The starting design was a 91-residue helical minibinder that could not be placed with any confidence on its target, a nucleotidyltransferase domain protein from Candidatus Methanollivieraceae. All structures and effects on binding were computed, not measured.

Target sequence: MLKISLSSLKEKLNDYPFVDQLMDVIEKIKKYDPVAIVLFGSLAAGDFLNDSDADIVVIFGDERVDFLETISELKKLDDTGYIDFFPYGWKQFSDMLRDFNLLTLDAFARGYTIHIGDETIWKRILNVGSGVMRDVEPIENGWKVKVVENP

Starting design: MDEKLIKFYAKILKKYIDENESDEELIVLLFKKAGISKEDAVKTYKKYKKKFSSKNELVMYFAEKLPSKTIKKLAKKVDPKAKVLEFELDQ

Predicted starting complex, target first:
Amino acid sequence: MLKISLSSLKEKLNDYPFVDQLMDVIEKIKKYDPVAIVLFGSLAAGDFLNDSDADIVVIFGDERVDFLETISELKKLDDTGYIDFFPYGWKQFSDMLRDFNLLTLDAFARGYTIHIGDETIWKRILNVGSGVMRDVEPIENGWKVKVVENP
Amino acid sequence: MDEKLIKFYAKILKKYIDENESDEELIVLLFKKAGISKEDAVKTYKKYKKKFSSKNELVMYFAEKLPSKTIKKLAKKVDPKAKVLEFELDQ
Repeated sequence: MLKISLSSLKEKLNDYPFVDQLMDVIEKIKKYDPVAIVLFGSLAAGDFLNDSDADIVVIFGDERVDFLETISELKKLDDTGYIDFFPYGWKQFSDMLRDFNLLTLDAFARGYTIHIGDETIWKRILNVGSGVMRDVEPIENGWKVKVVENP
Repeated sequence: MDEKLIKFYAKILKKYIDENESDEELIVLLFKKAGISKEDAVKTYKKYKKKFSSKNELVMYFAEKLPSKTIKKLAKKVDPKAKVLEFELDQ
């Protein structure tokens, strides 16, 4: 997974109409002291449209968070309506990678890490994800779990 | 994504779920598309199912709260023409 500074992110997304608002929201999220913030989806791939959503994973130091309640909280930081939040606890995100959840695989494999607040927990997540990546292959519309070799 | 458009996709999702009447199918959609773990999809569904008096209210609640990327993907799986309807709603 690639790491990107906020200045490099702003340059990468120069043509995105809501880049300044996105940057402001990212700074506000840092006040919650997250383990990491990951940008994925069309903005990360560079194939966005003017009305594309910004897809952001926010990983917290708690082992688990309530997905819908945390989304509702984070949405209060966003006046644009174009930011999609995917909040997880650190263990929750790790478990989803182990379960081959397609969204977390996409974020891990193709996302940009735009903030790391806890290097120790983040390294644990990276170790889990690296192991999981050995067991999957990308396909056109997702991921395929590698079949165990038949004797 | 516009609130009106989210409600439109939620109606499509609700219709599909009502016609199939499968709680298990909704749980699978939450796991695969909403980015919730399999176990947490079940837990979240059960938690919020008790909160609402009908399946329709439950589905509308999820549609309002889920990321718009997720709702668009769910709607397109149910009705591949959903992208065309989205365009028509915006004009």

Each variant was built on the incumbent, the best design up to that point, and compared with it. Mutations always refer to the binder.

Y48H replaced a tyrosine in helix 3 that, without a reliable pose, had no assignable partner. Predicted affinity rose sharply, and the variant became the incumbent. The binder now had a defined position, with H48 just grazing target L68. So slight a contact does not explain the gain, although the smaller ring may have helped the helices settle against the target.

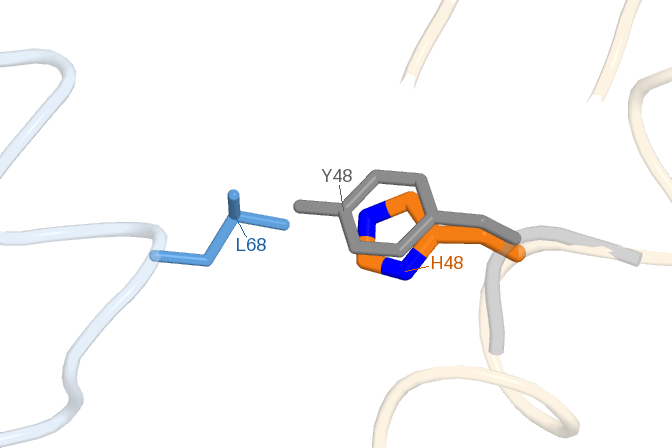
Y48H near target L68, with the old binder laid onto the new pose; in close-ups, the old side chain is gray, the new one orange and target residues blue. Dashes in these pictures mark polar contacts in a single prediction; the discussion ignores those that don't recur across predictions.

K69Y altered a helix 5 lysine that lay against target D55 and F86, formed a salt bridge with D55 and made a backbone hydrogen bond to target D84. The variant was far less likely to bind, by the model, and was discarded. Its placement became uncertain, probably because a bulky, neutral ring could not replace a positive charge among aspartates.

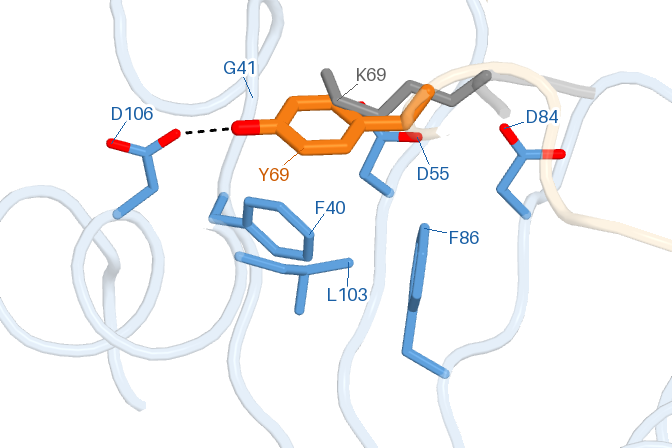
K69Y with target F40, D55, D84 and F86.

P67S changed the loop proline before helix 5, which nestled among target F67, I71, D84 and F86. Predicted affinity fell steeply. No reliable pose remained, suggesting that this largely hydrophobic patch needed the nonpolar ring, the backbone rigidity of proline, or both.

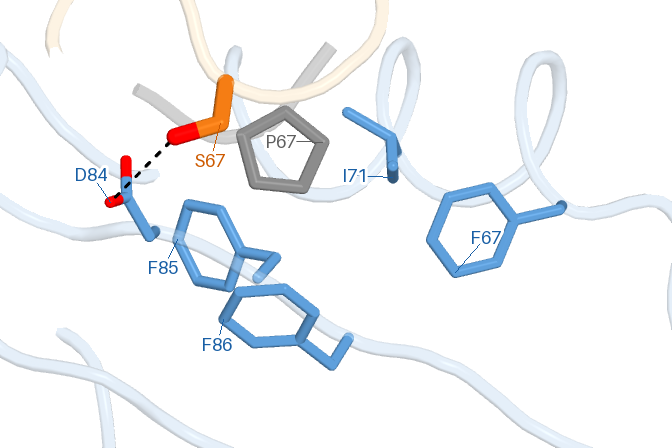
P67S with target F67, I71, D84 and F86.

A34F enlarged a helix 2 alanine that touched target F67 and hydrogen-bonded through its backbone to target Y88. The mutation was expected to reduce affinity greatly. The binder could no longer be positioned reliably, perhaps because the close approach of this helix left little room for a phenyl ring.

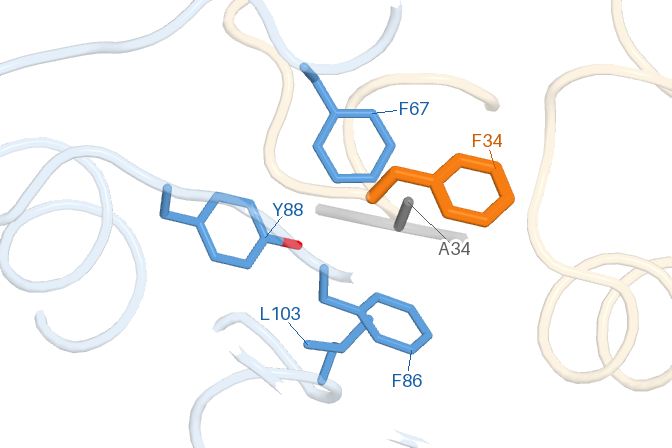
A34F with target F67, F86 and Y88.

I36L exchanged isomers at a loop position resting on target F67. Predicted affinity fell, and isoleucine was retained. L36 still touched target F67, but binder F31 shifted from that residue to target L68. Binder K65 lost its contacts with target L68 and K75, while binder H48 settled against target L68 and binder K47 paired with target D66. The altered branching apparently nudged the interface into a poorer arrangement.

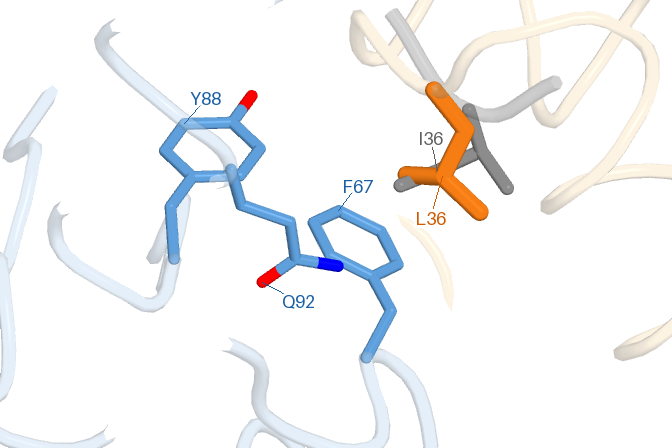
I36L with target F67, Y88 and Q92.

A34M put a flexible side chain in place of the alanine adjoining target F67 and Y88. By the model, binding became much less likely. M34 preserved both interactions, and binder I36, K47 and H48 gained contacts, but backbone hydrogen bonds were lost from binder M1 to target D53 and from binder E64 and K65 to target K75. Together with A34F, this suggested that extra bulk here disturbed the binder's seating.

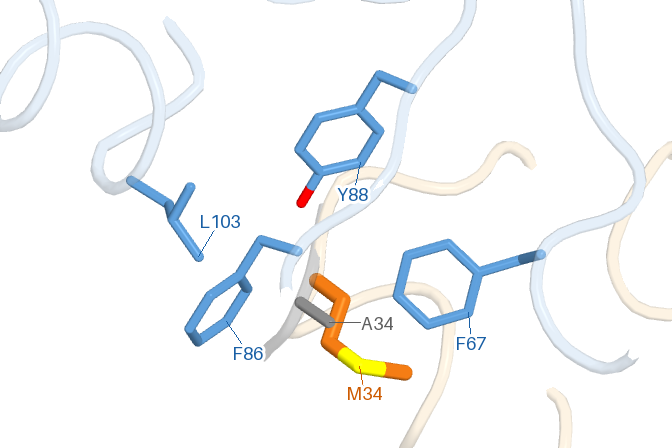
A34M with target F67, F86 and Y88.

Y61F removed the hydroxyl from a helix 4 tyrosine that only brushed target L68. The mutation was expected to enhance affinity and joined Y48H in the incumbent. F61 and binder H48 both sat firmly against target L68, while binder I36 reached target Y88 and binder K69 reached target F40. A wholly nonpolar ring probably suited the leucine better and allowed a closer fit.

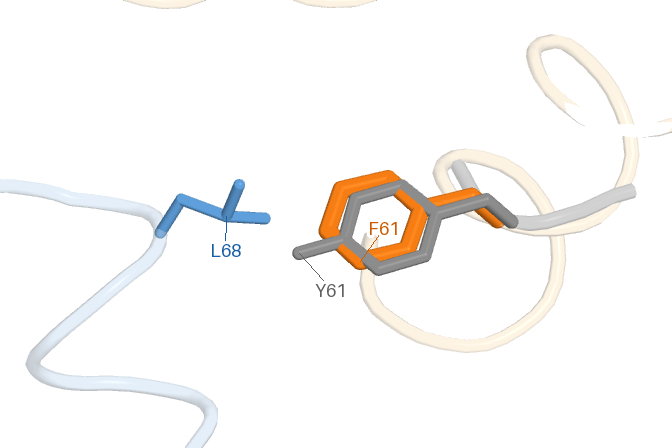
Y61F beside target L68.

K69E reversed the charge of the lysine that contacted target F40 and F86, paired with target D55 and bonded through its backbone to target D84. Predicted affinity dropped sharply. The pose became unreliable, consistent with repulsion between the glutamate and the target's aspartates.

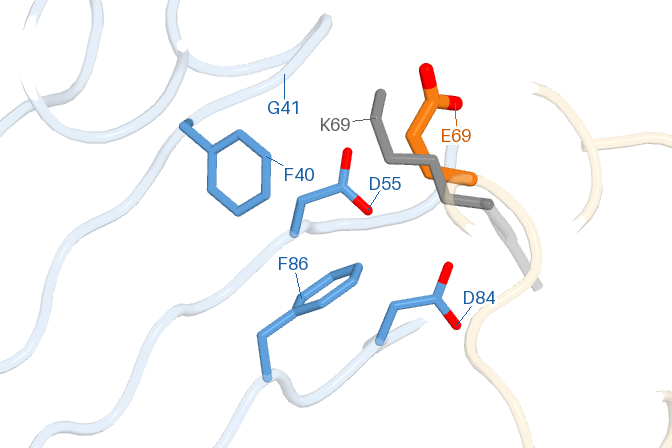
K69E with target F40, D55, D84 and F86.

K65R kept the positive charge of a helix 4 residue lying against target L68. The variant was much less likely to bind, by the model. R65 maintained that contact and added a hydrogen bond to target S72, so the contacts did not account for the decline.

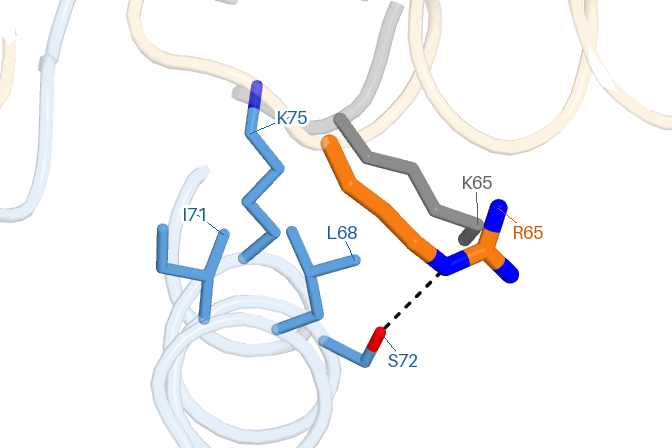
K65R with target L68, I71, S72 and K75.

F31Y added a hydroxyl to a helix 2 phenylalanine that leaned on target F67. A large fall in predicted affinity followed. Y31 instead touched and hydrogen-bonded to target D99, with a backbone bond to target N101, and binder D40 lost its salt bridge with target R64. The hydroxyl may have been poorly tolerated in the original hydrophobic setting.

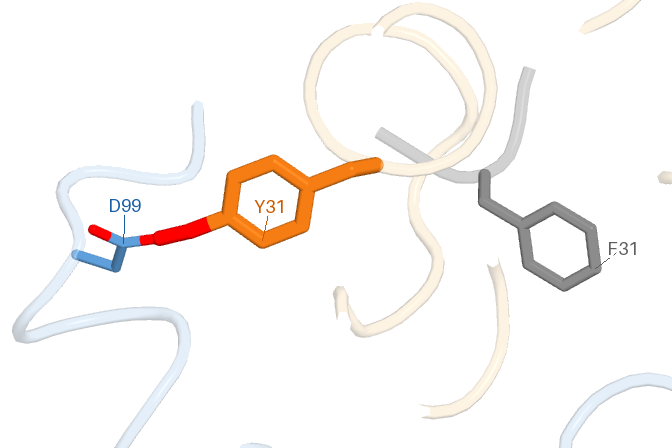
F31Y near target D99, with the old binder laid onto the new pose.

K65E placed an acid where the lysine met target L68. This was expected to reduce affinity substantially, and no dependable pose emerged. Because arginine had also fared badly, charge alone seemed insufficient as an explanation; the slender shape of lysine may have mattered too.

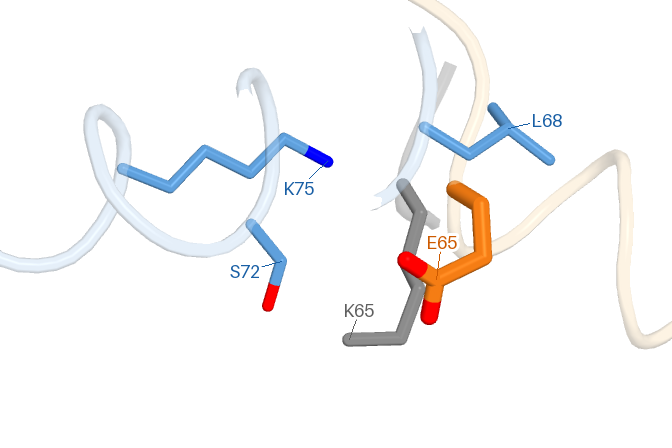
K65E with target L68, S72 and K75.

K69N substituted a short, neutral amide for the lysine that reached target F40, F86 and D55. Predicted affinity fell markedly. N69 kept the backbone bond to target D84, touched target D53 and formed side-chain hydrogen bonds to both, but the salt bridge and aromatic contacts disappeared. Binder G35 gained a backbone bond to target N101, and binder H48 lost its hold on target L68. Neutral hydrogen bonds apparently could not replace the charge and reach of lysine.

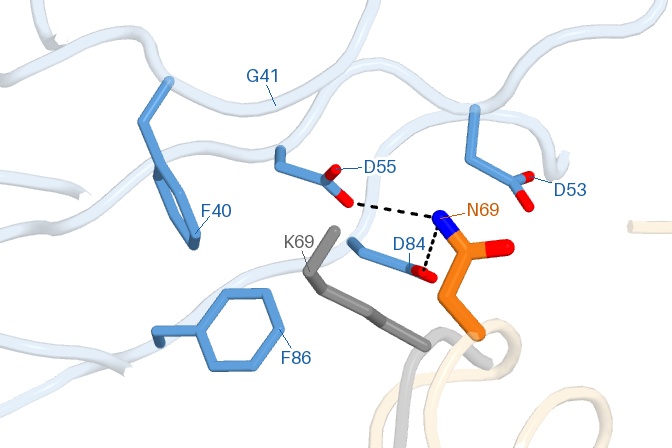
K69N with target F40, D53, D55, D84 and F86.

F62W enlarged a helix 4 ring that rested against target L68. The model made this variant far less likely to bind. W62 had no persistent partner, binder F31 and A34 left target F67, and A34 lost its bond to target Y88. New contacts from binder F31, G35 and S37 to target N101, Y88 and M96, respectively, suggested that the larger indole had shifted the binder.

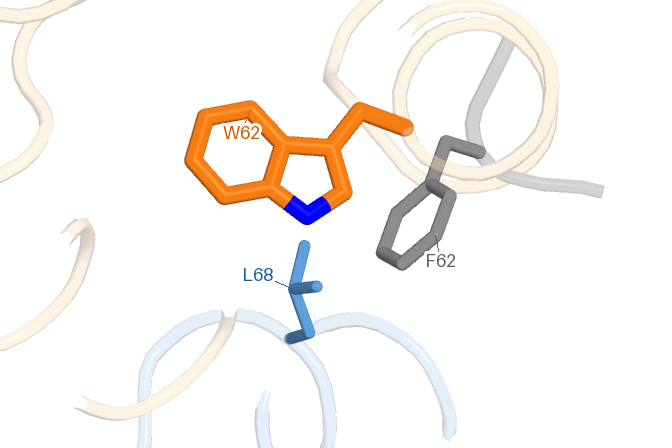
F62W beside target L68.

P67R introduced a long, charged side chain at the proline seated among target F67, I71, D84 and F86. The mutation was expected to reduce affinity severely. As with serine, the binder's position became uncertain, implying that a compact, rigid, nonpolar residue was worth more here than a possible pairing with nearby aspartates.

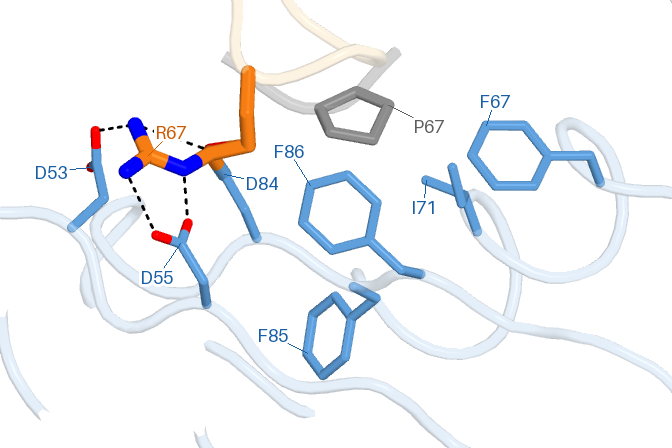
P67R with target D55, F67, I71, D84 and F86.

D40E lengthened a helix 3 acid that formed a salt bridge with target R64. Predicted affinity rose, and the mutation was carried forward with Y48H and Y61F. E40 gave up the salt bridge and hydrogen-bonded to the backbone of target F67, despite approaching the like charge of target D66. The extra methylene probably brought that backbone within reach, and this bond may have outweighed both costs.

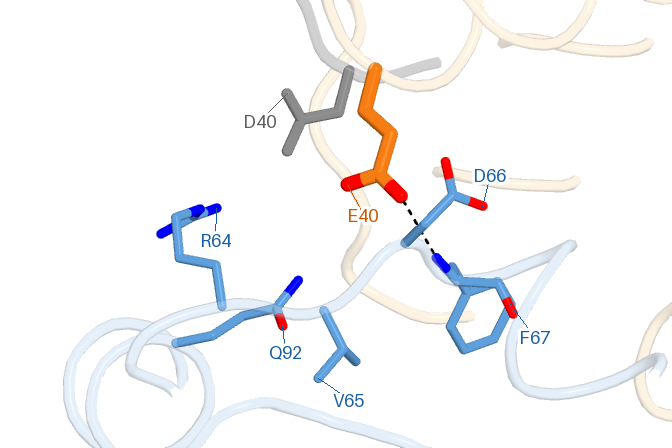
D40E with target R64, D66 and F67.

F31Y was tested on this new incumbent, in which the phenylalanine still contacted target F67. Predicted affinity again fell steeply. This time the binder could not be placed reliably, reinforcing the inference that the site preferred a ring without a polar tip.

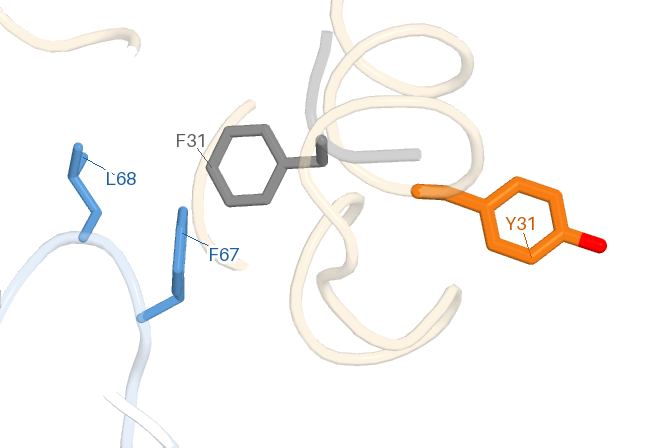
F31Y near target F67 and L68, with the variant laid onto the earlier design's pose.

D23E lengthened a helix 2 acid that had no lasting contact with the target. Predicted affinity was essentially unchanged, and the incumbent stood. E23 also stayed clear of the interface, which probably explained the indifference, although binder E64 lost its backbone bond to target K75.

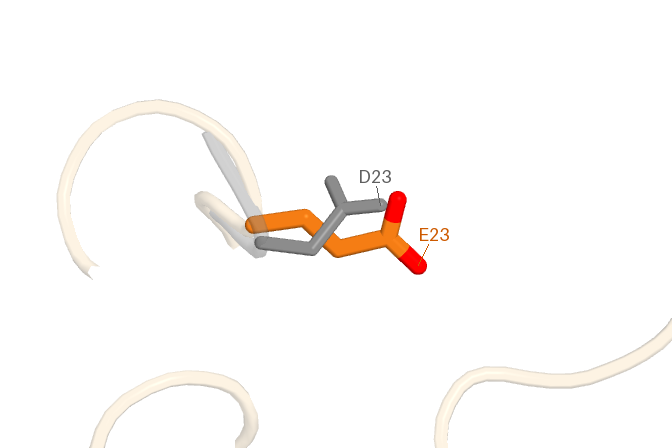
D23E, with no target residue close enough to be drawn.

K65E was revisited with D40E present, where the lysine both touched target L68 and hydrogen-bonded to target S72. The variant was far less likely to bind, by the model, and was rejected. E65 retained both interactions, so the contacts again left the preference for lysine unexplained.

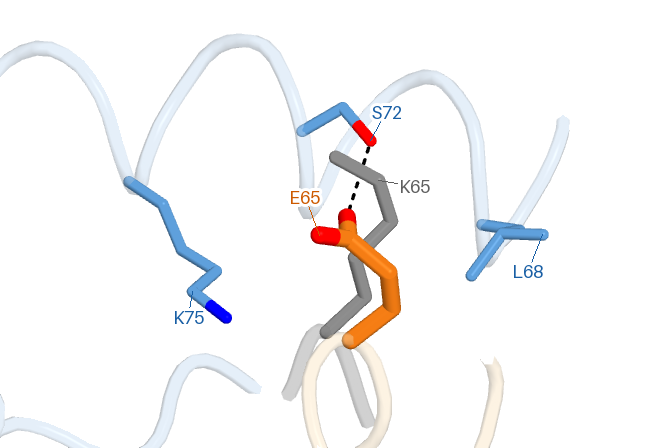
K65E in the D40E background, with target L68, S72 and K75.

The best design overall combined Y48H, Y61F and D40E. It had a confidently modelled interface and was expected to bind far better than the starting design.

Final design: MDEKLIKFYAKILKKYIDENESDEELIVLLFKKAGISKEEAVKTYKKHKKKFSSKNELVMFFAEKLPSKTIKKLAKKVDPKAKVLEFELDQ

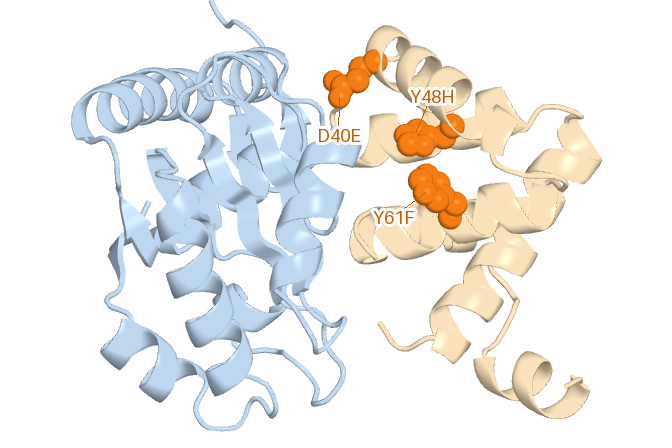
The final complex, with the target pale blue, the binder pale orange and the side chains that differ from the start as orange spheres.

The predictions favored a close, largely nonpolar fit around target F67 and L68. Target F67 was covered by binder F31, A34, I36, L66 and P67, and target L68 by binder T44, H48, F61, F62 and K65. On the binder, the preferred residues were phenylalanine at 31, 61 and 62, a small alanine at 34, a β-branched isoleucine at 36, histidine over tyrosine at 48, and a rigid proline at 67, which also met target I71, D84 and F86. Glutamate at binder position 40, long enough to reach the backbone of target F67, was favored over aspartate.

The acidic patch of target D53, D55 and D84 was met by positive and hydrogen-bonding side chains. Binder K69 paired with target D55 while lying against target F40 and F86, and every replacement tried was strongly disfavored. Binder S68 and K72 also engaged this patch, although neither was varied. The predictions argued against removing the charge at binder position 69, adding bulk at 34 or 62, placing a hydroxyl on the rings at 31 or 61, and replacing binder P67 or K65, even when a substitute offered an extra hydrogen bond.